# Mutations in a nanobody designed against a Bacillaceae competence protein

The target was a competence protein from Bacillaceae.

Target sequence: MKKECILNKYIANERTMTIMPMEAIEYGTVVKEVDRTVYVKETPFDIIKENLLIGGSDFDGRRRSITYKLGMQKRLPMPINPPRNIYAFPTHAPRQFHCQWIFTEHIDHIHPVKHNKKFKSAIIFKNGEKIFTEVSPYILETQIIKSWRVRKSMEDRKDIRQ

The site combined a strand, D108 to P112, with a helical surface running from P137 to S147, and included nearby T104, I107 and K114.

Starting nanobody: DVQLVESGGGLVQPGGSLRLSCAASGFTFSDYSMGWFRQAPGKEREFIGAIWRVLNETYYAVSEKGRFTISRDNSKNTLYLQMNSLRPEDTAVYYCAATDKISIRLSGLKLYDYWGQGTLVTVSS

The predicted pose of the binder on its target:
Amino acid sequence: MKKECILNKYIANERTMTIMPMEAIEYGTVVKEVDRTVYVKETPFDIIKENLLIGGSDFDGRRRSITYKLGMQKRLPMPINPPRNIYAFPTHAPRQFHCQWIFTEHIDHIHPVKHNKKFKSAIIFKNGEKIFTEVSPYILETQIIKSWRVRKSMEDRKDIRQ
Amino acid sequence: DVQLVESGGGLVQPGGSLRLSCAASGFTFSDYSMGWFRQAPGKEREFIGAIWRVLNETYYAVSEKGRFTISRDNSKNTLYLQMNSLRPEDTAVYYCAATDKISIRLSGLKLYDYWGQGTLVTVSS
């Protein structure tokens, strides 16, 4: 069984697969890592904002830069830690309670969920675990493509300096 | 019942250009992301590039940057590969492939369920 752990703050890393809201008095967030589950007393969006600050950026600055460079407006993928190849996209507007953050490097595939009133998609990670989400496969594929474009723009900046 | 048929291969001189086509039938073309691969004699099949079914976004192997252009025409159920500045090392059988799976990277051979029979491109003086 995977090891469980409770934290006040969370630093995203190469094992981070998803950061999701949790309705519990003690926790705002459940994080799934490849080999453990972490419960965090902050909300998913607070975790994302703090991780960007640790990396030397802020959410609004990163959002404006991505919009300017790539023309994206909504559900913007975030370069959490580009040197470590850590990128995530939100399933909804980041301030919405039910917004989940999906770390793209860990995605294996996505398929539709039929005949369910709440969930429209399943996300399958490379380690075989899955999560369900309310957004359509089309929205998820769009987010995957947008995430690739964000990553590409960060790599092209390196090429300019070289 | 699914078919992918490549065409447009042939003999071309170094520095020349060639446009390959991949005609698709037996599935809803717009629901599939499409890729181009090639295989030189005695070598493994190599990813060239792909085009997503969403946003018409393209993704290329680093080695082919700038010389090749992938496009698709959903009204004609056809995928294209425009190859410019051809070199002898581009000599290979070129394959198109199709997938309806959603993945962050389209370069994996196992992602694709349907493959064409290939078209030979020979770059020689």
């Amino acid at each position: 069984m995977k090891k469980e752990c409770i934290l006040n703050k969370y630093i995203a890393n190469e094992r981070t697969m998803t950061i999701m809201p949790m309705e519990a008095i003690e926790y705002g967030t459940v994080v799934k890592e490849v080999d453990r589950t972490v419960y965090v007393k902050e909300t998913p969006f607070d975790i994302i904002k703090e991780n960007l600050l640790i990396g030397g950026s802020d959410f609004d600055g990163r959002r404006r830069s991505i919009t300017y460079k790539l023309g994206m407006q909504k559900r913007l993928p975030m370069p959490i830690n580009p040197p470590r190849n850590i990128y995530a996209f939100p399933t909804h507007a980041p301030r919405q309670f039910h917004c989940q953050w999906i770390f793209t490097e860990h995605i294996d595939h996505i398929h539709p969920v039929k005949h369910n009133k709440k969930f429209k998609s399943a996300i399958i990670f490379k380690n075989g675990e899955k999560i369900f989400t309310e957004v359509s496969p089309y929205i998820l594929e769009t987010q995957i493509i947008k995430s690739w474009r964000v990553r590409k723009s960060m790599e092209d900046r390196k090429d300019i300096r070289q | 019942d699914v078919q992918l048929v490549e065409s447009g291969g042939g003999l071309v001189q170094p520095g020349g250009s060639l446009r390959l086509s991949c005609a698709a039938s037996g599935f809803t073309f717009s629901d599939y992301s499409m890729g181009w691969f090639r295989q030189a004699p005695g070598k493994e099949r190599e990813f060239i590039g792909a085009i997503w079914r969403v946003l018409n976004e393209t993704y290329y192997a680093v080695s082919e940057k700038g010389r090749f252009t992938i496009s698709r025409d959903n009204s004609k159920n056809t995928l294209y590969l425009q190859m410019n500045s051809l070199r002898p090392e581009d000599t290979a059988v070129y394959y198109c492939a199709a997938t309806d799976k959603i993945s962050i990277r389209l370069s994996g051979l196992k992602l694709y369920d349907y493959w064409g029979q290939g078209t030979l491109v020979t770059v020689s003086s």

Residues are numbered sequentially along each chain, without an antibody numbering scheme. All structures and effects on binding were predicted by computation, and none was measured in an experiment.

## 1. R53H and Y59V

Together, R53H and Y59V in CDR2 were predicted to diminish binding relative to the starting nanobody. Neither molecule could be placed reliably on the target, so contacts offered no explanation. The starting nanobody remained the current lead.

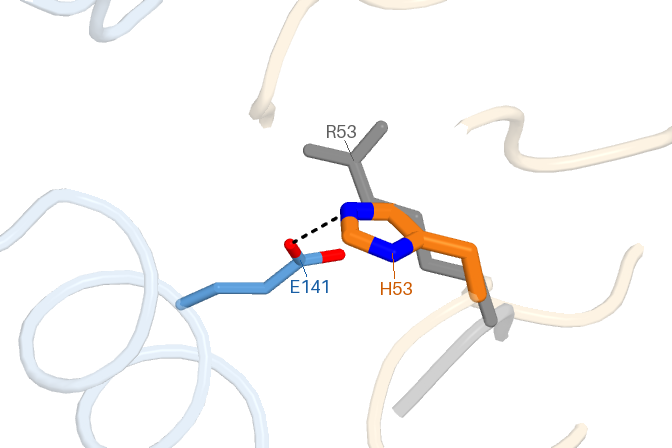
R53H near target E141, with the old side chain in gray, the new one in orange and the target residue in blue. In every panel, a dashed line is a polar contact in that particular model; the description keeps to bonds found in a majority of the models.

## 2. R53Y and S103T

Computed binding went down with R53Y in CDR2 and S103T in CDR3. The binding geometry was again uncertain, leaving the decline unexplained, and both mutations were discarded.

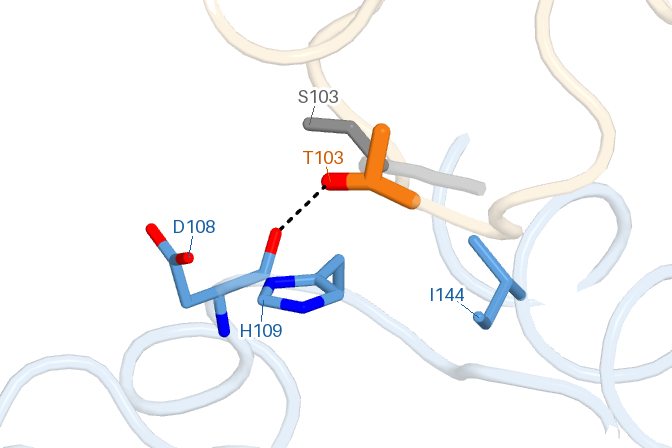
S103T with target D108, H109 and I144.

## 3. I104Y

The CDR3 mutation I104Y was predicted to boost binding greatly. The nanobody now adopted a well-defined position, with its tyrosine against target T104, I107, I144 and W148. The broad aromatic ring probably anchored the loop on this largely hydrophobic patch better than isoleucine could. This mutant became the current lead.

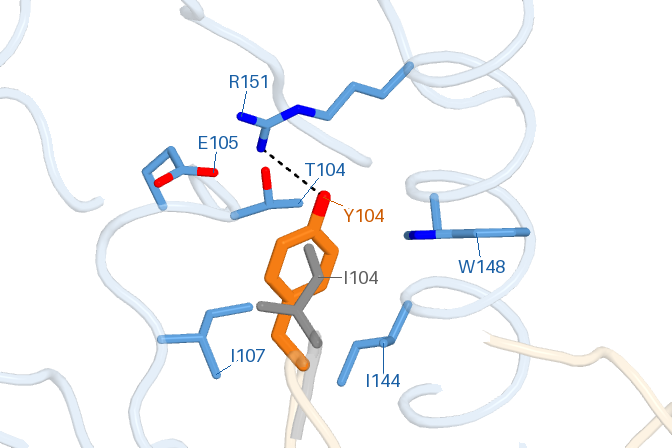
I104Y among target T104, I107, I144 and W148.

## 4. Y59F and S103G

With Y59F and S103G, computed binding went down sharply, and the lead was unchanged. Phenylalanine rested on target W148 as tyrosine had. Glycine, however, lost the serine's hydrogen bond to the backbone of target D108, and binder Y104 lost contact with target I144. A missing hydroxyl and a more flexible CDR3 were plausible causes, although the mutations were not tested separately.

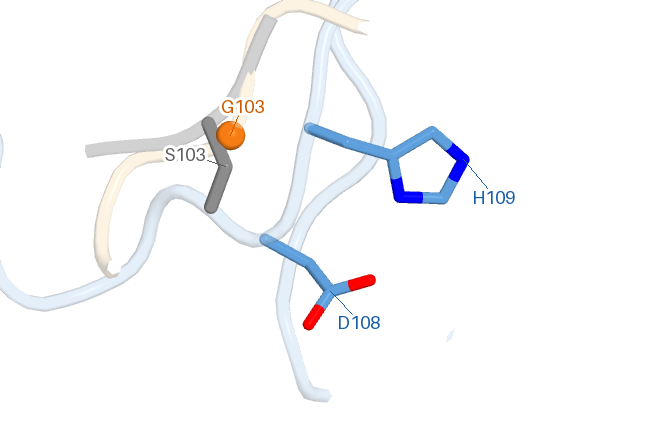
S103G beside target D108 and H109.

## 5. Y104L

Y104L was predicted to diminish binding. Leucine still reached target I144 and W148, but no longer T104 or I107. Binder V54, E57 and Y59 also lost packing, while binder S33 and K101 gained contacts with target E141 and H109, respectively. The smaller side chain apparently could not span the whole patch, and tyrosine was retained.

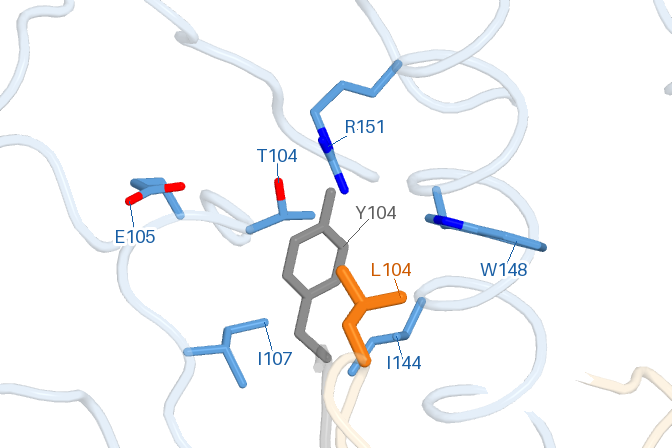
Y104L with target T104, I107, I144 and W148.

## 6. I102Y and S103R

Combining I102Y with S103R sent computed binding far below that of the current lead. Tyrosine preserved the main-chain hydrogen bond to target I110 and extended its packing to target P112. Arginine lay against target H109 but lacked the serine's bond to target D108, and binder R105 lost its salt bridge to target E105. These bulky residues may have fitted poorly along the target strand, and neither was kept.

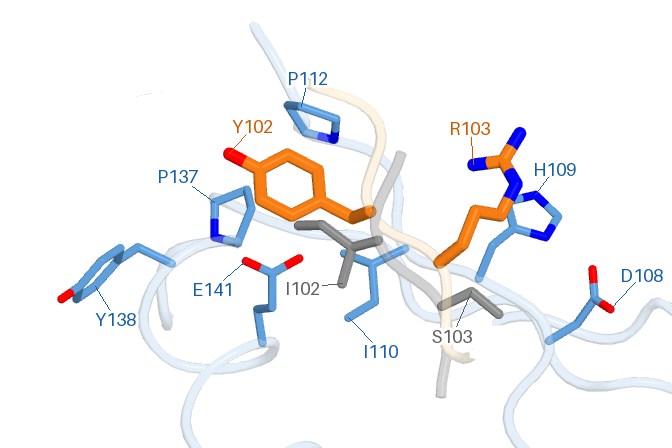
I102Y and S103R near target D108, H109, I110, P112, P137 and E141.

## 7. S33I and W52R

Computed binding went up with S33I in CDR1 and W52R in CDR2. Arginine kept the tryptophan's packing against target E141 and I145, gave up target W148 and added a salt bridge to E141. Isoleucine, like the serine before it, only grazed that glutamate. Charge pairing was therefore the likelier explanation, though its contribution was not isolated. Both mutations joined I104Y in the current lead.

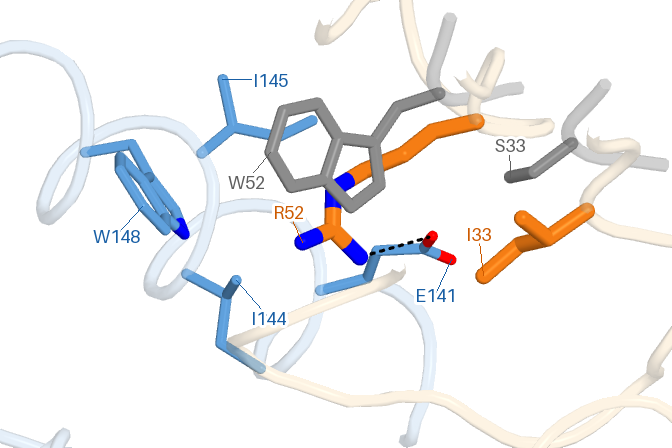
W52R and S33I with target E141, I144, I145 and W148.

## 8. K101T and Y104I

The mutant carrying K101T and Y104I showed a large fall in computed binding and was set aside. Threonine touched target H111 as well as H109. Isoleucine stayed on target W148 but exchanged T104 for I107 and D108, forming a main-chain hydrogen bond with the latter. The nanobody shifted, and its V54, Y59 and V62 lost packing. Removing the aromatic anchor probably contributed, as the Y104L result suggested.

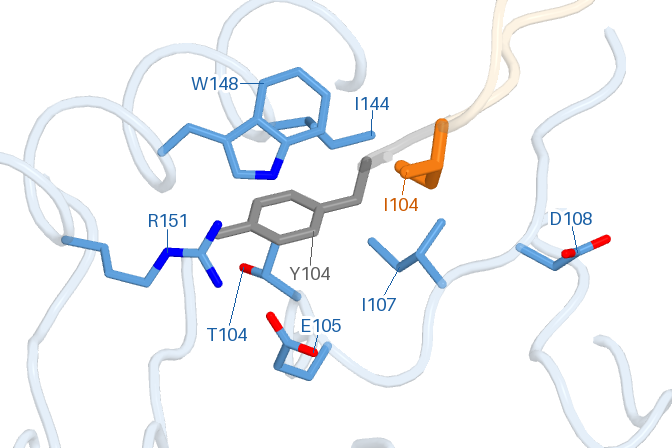
Y104I among target T104, I107, D108, I144 and W148.

## 9. K101W and S107T

K101W with S107T was predicted to diminish binding strongly. Tryptophan added contact with target H111, and binder D100 gained a salt bridge to target K114. Threonine, though, made no lasting contact where serine had hydrogen-bonded to the backbone of target Q162, and binder V54, Y59 and V62 again lost packing. The losses seemingly outweighed the gains, and the current lead stood.

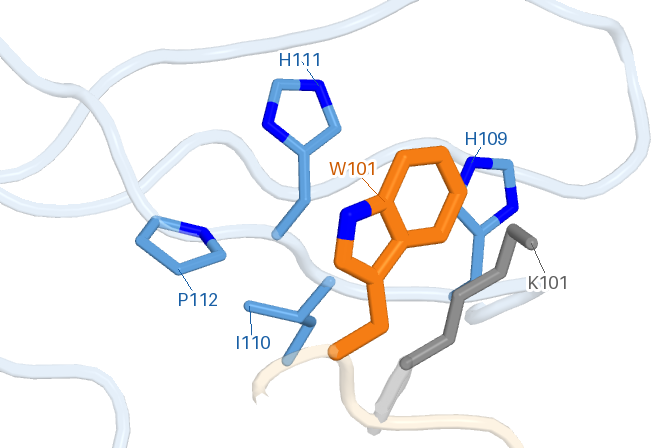
K101W beside target H109, I110, H111 and P112.

## 10. S103L and R105K

After S103L and R105K were introduced, computed binding went down. Leucine had no hydroxyl to bond with the backbone of target D108. Binder R105, despite lying near the positive target residues K126 and R151, had formed a salt bridge with target E105 and a hydrogen bond to the backbone of target R161. Lysine merely brushed target W148, suggesting that charge alone did not reproduce the arginine's interactions. Either mutation could have been responsible, and both were dropped.

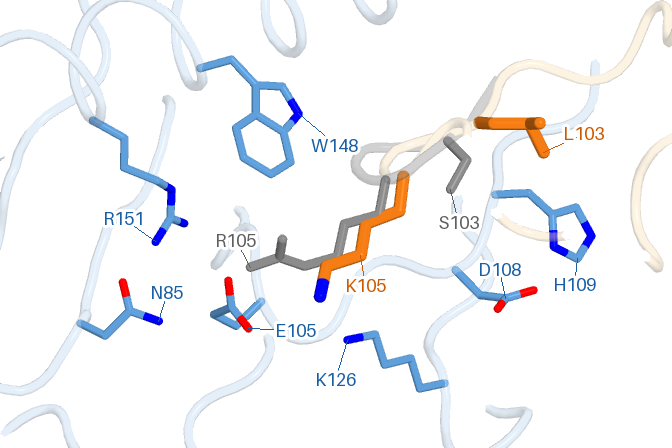
R105K and S103L with target E105, D108, H109, K126, W148 and R151.

## 11. I102V and G108R

The pair I102V and G108R was predicted to boost binding. Valine retained the main-chain hydrogen bond to target I110 and the packing against I110, P137 and E141, while adding target I144. Where glycine had made no stable contact, arginine engaged target D108 through a salt bridge and a hydrogen bond to its backbone. The nanobody shifted, bringing binder I33 onto target E141 and binder V54 onto target T142, but breaking the salt bridge from binder E57 to target R149. A compact fit and the new charge pair may both have helped. This mutant became the current lead.

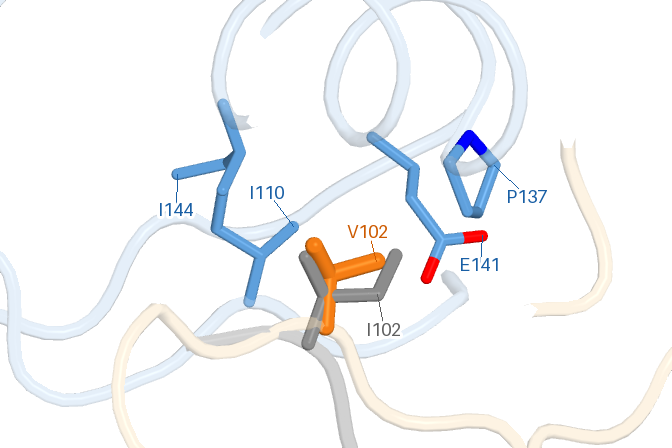
I102V among target I110, P137, E141 and I144.

## 12. I33H

I33H alone drove computed binding down steeply. Isoleucine had rested against target E141, whereas histidine scarcely reached it. The nanobody moved, and binder R52 lost both its packing and its salt bridge with that glutamate, although contacts formed elsewhere. Isoleucine, which was retained, thus appeared to support the arrangement around target E141.

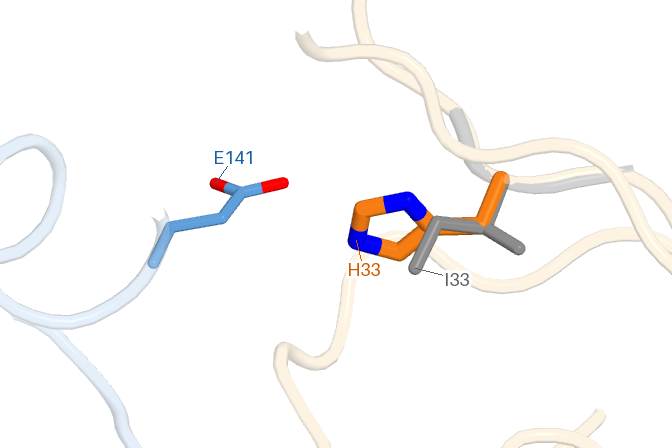
I33H near target E141, with the old binder laid onto the new pose.

## 13. V102M and R108H

V102M and R108H together were predicted to diminish binding substantially. Methionine kept the main-chain bond to target I110 and reached target H111 and L140, but left I144. Histidine, shorter than arginine and mostly uncharged at neutral pH, lost the interactions with target D108. That loss plausibly mattered, though a cost from methionine could not be excluded. The lead did not change.

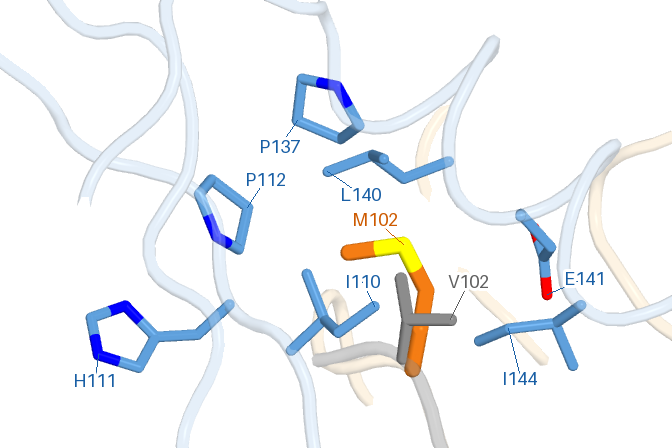
V102M with target I110, H111, P137, L140, E141 and I144.

## 14. I33T and Y104V

Computed binding went far down with I33T and Y104V, and neither was carried forward. Threonine made only glancing contact with target E141. Valine just skimmed target I144, whereas tyrosine had covered target T104, I107 and I144 and hydrogen-bonded to target S147. Both replacements were probably too small to maintain the packing.

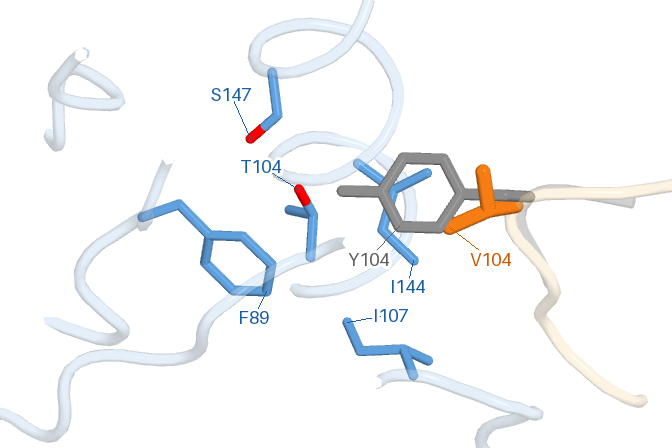
Y104V near target F89, T104, I107, I144 and S147.

## 15. S103E and Y104F

S103E combined with Y104F was predicted to diminish binding markedly, leaving the current lead in place. Phenylalanine preserved the ring's packing but could not hydrogen-bond to target S147. Glutamate replaced the serine's bond to target D108 with a nearby negative charge, and binder R108 also lost its bond to that residue's backbone. Repulsion and the missing hydrogen bonds may each have contributed.

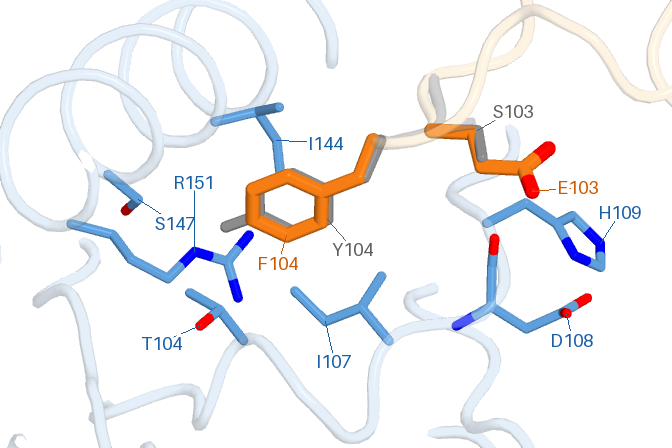
Y104F and S103E with target T104, I107, D108, H109, I144 and S147.

## The best design and what the predictions favored

The best design was mutant 11, which carried S33I, W52R, I102V, I104Y and G108R. Its computed binding was far above that of the starting nanobody, and its interface was modelled with confidence.

Final sequence: DVQLVESGGGLVQPGGSLRLSCAASGFTFSDYIMGWFRQAPGKEREFIGAIRRVLNETYYAVSEKGRFTISRDNSKNTLYLQMNSLRPEDTAVYYCAATDKVSYRLSRLKLYDYWGQGTLVTVSS

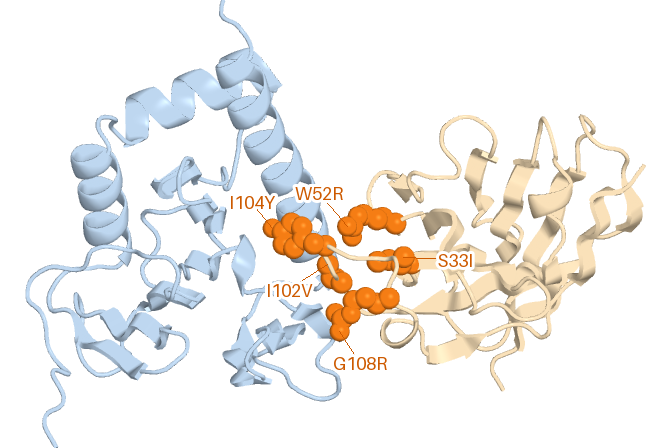
The final complex, with the target in pale blue, the binder in pale orange and side chains that differ from the start as orange spheres.

The predictions favored a CDR3 that paired with the target strand while reaching the neighboring helix. Tyrosine at binder position 104 had the clearest support, with its ring against target T104, I107 and I144 and a hydrogen bond to target S147. Paired mutations pointed to a compact hydrophobic residue at binder position 102, beside target I110, and to serine at 103 and arginine at 108, both engaging target D108. Around target E141, the favored binder placed isoleucine at 33 and arginines at 52 and 53, with its V54 lying along the helix.

The predictions disfavored aliphatic residues at binder position 104 and histidine at 33. With less certainty, because these mutations came in pairs, they also argued against enlarging position 102, replacing K101 or R108, or exchanging S103, including for an acidic residue next to target D108.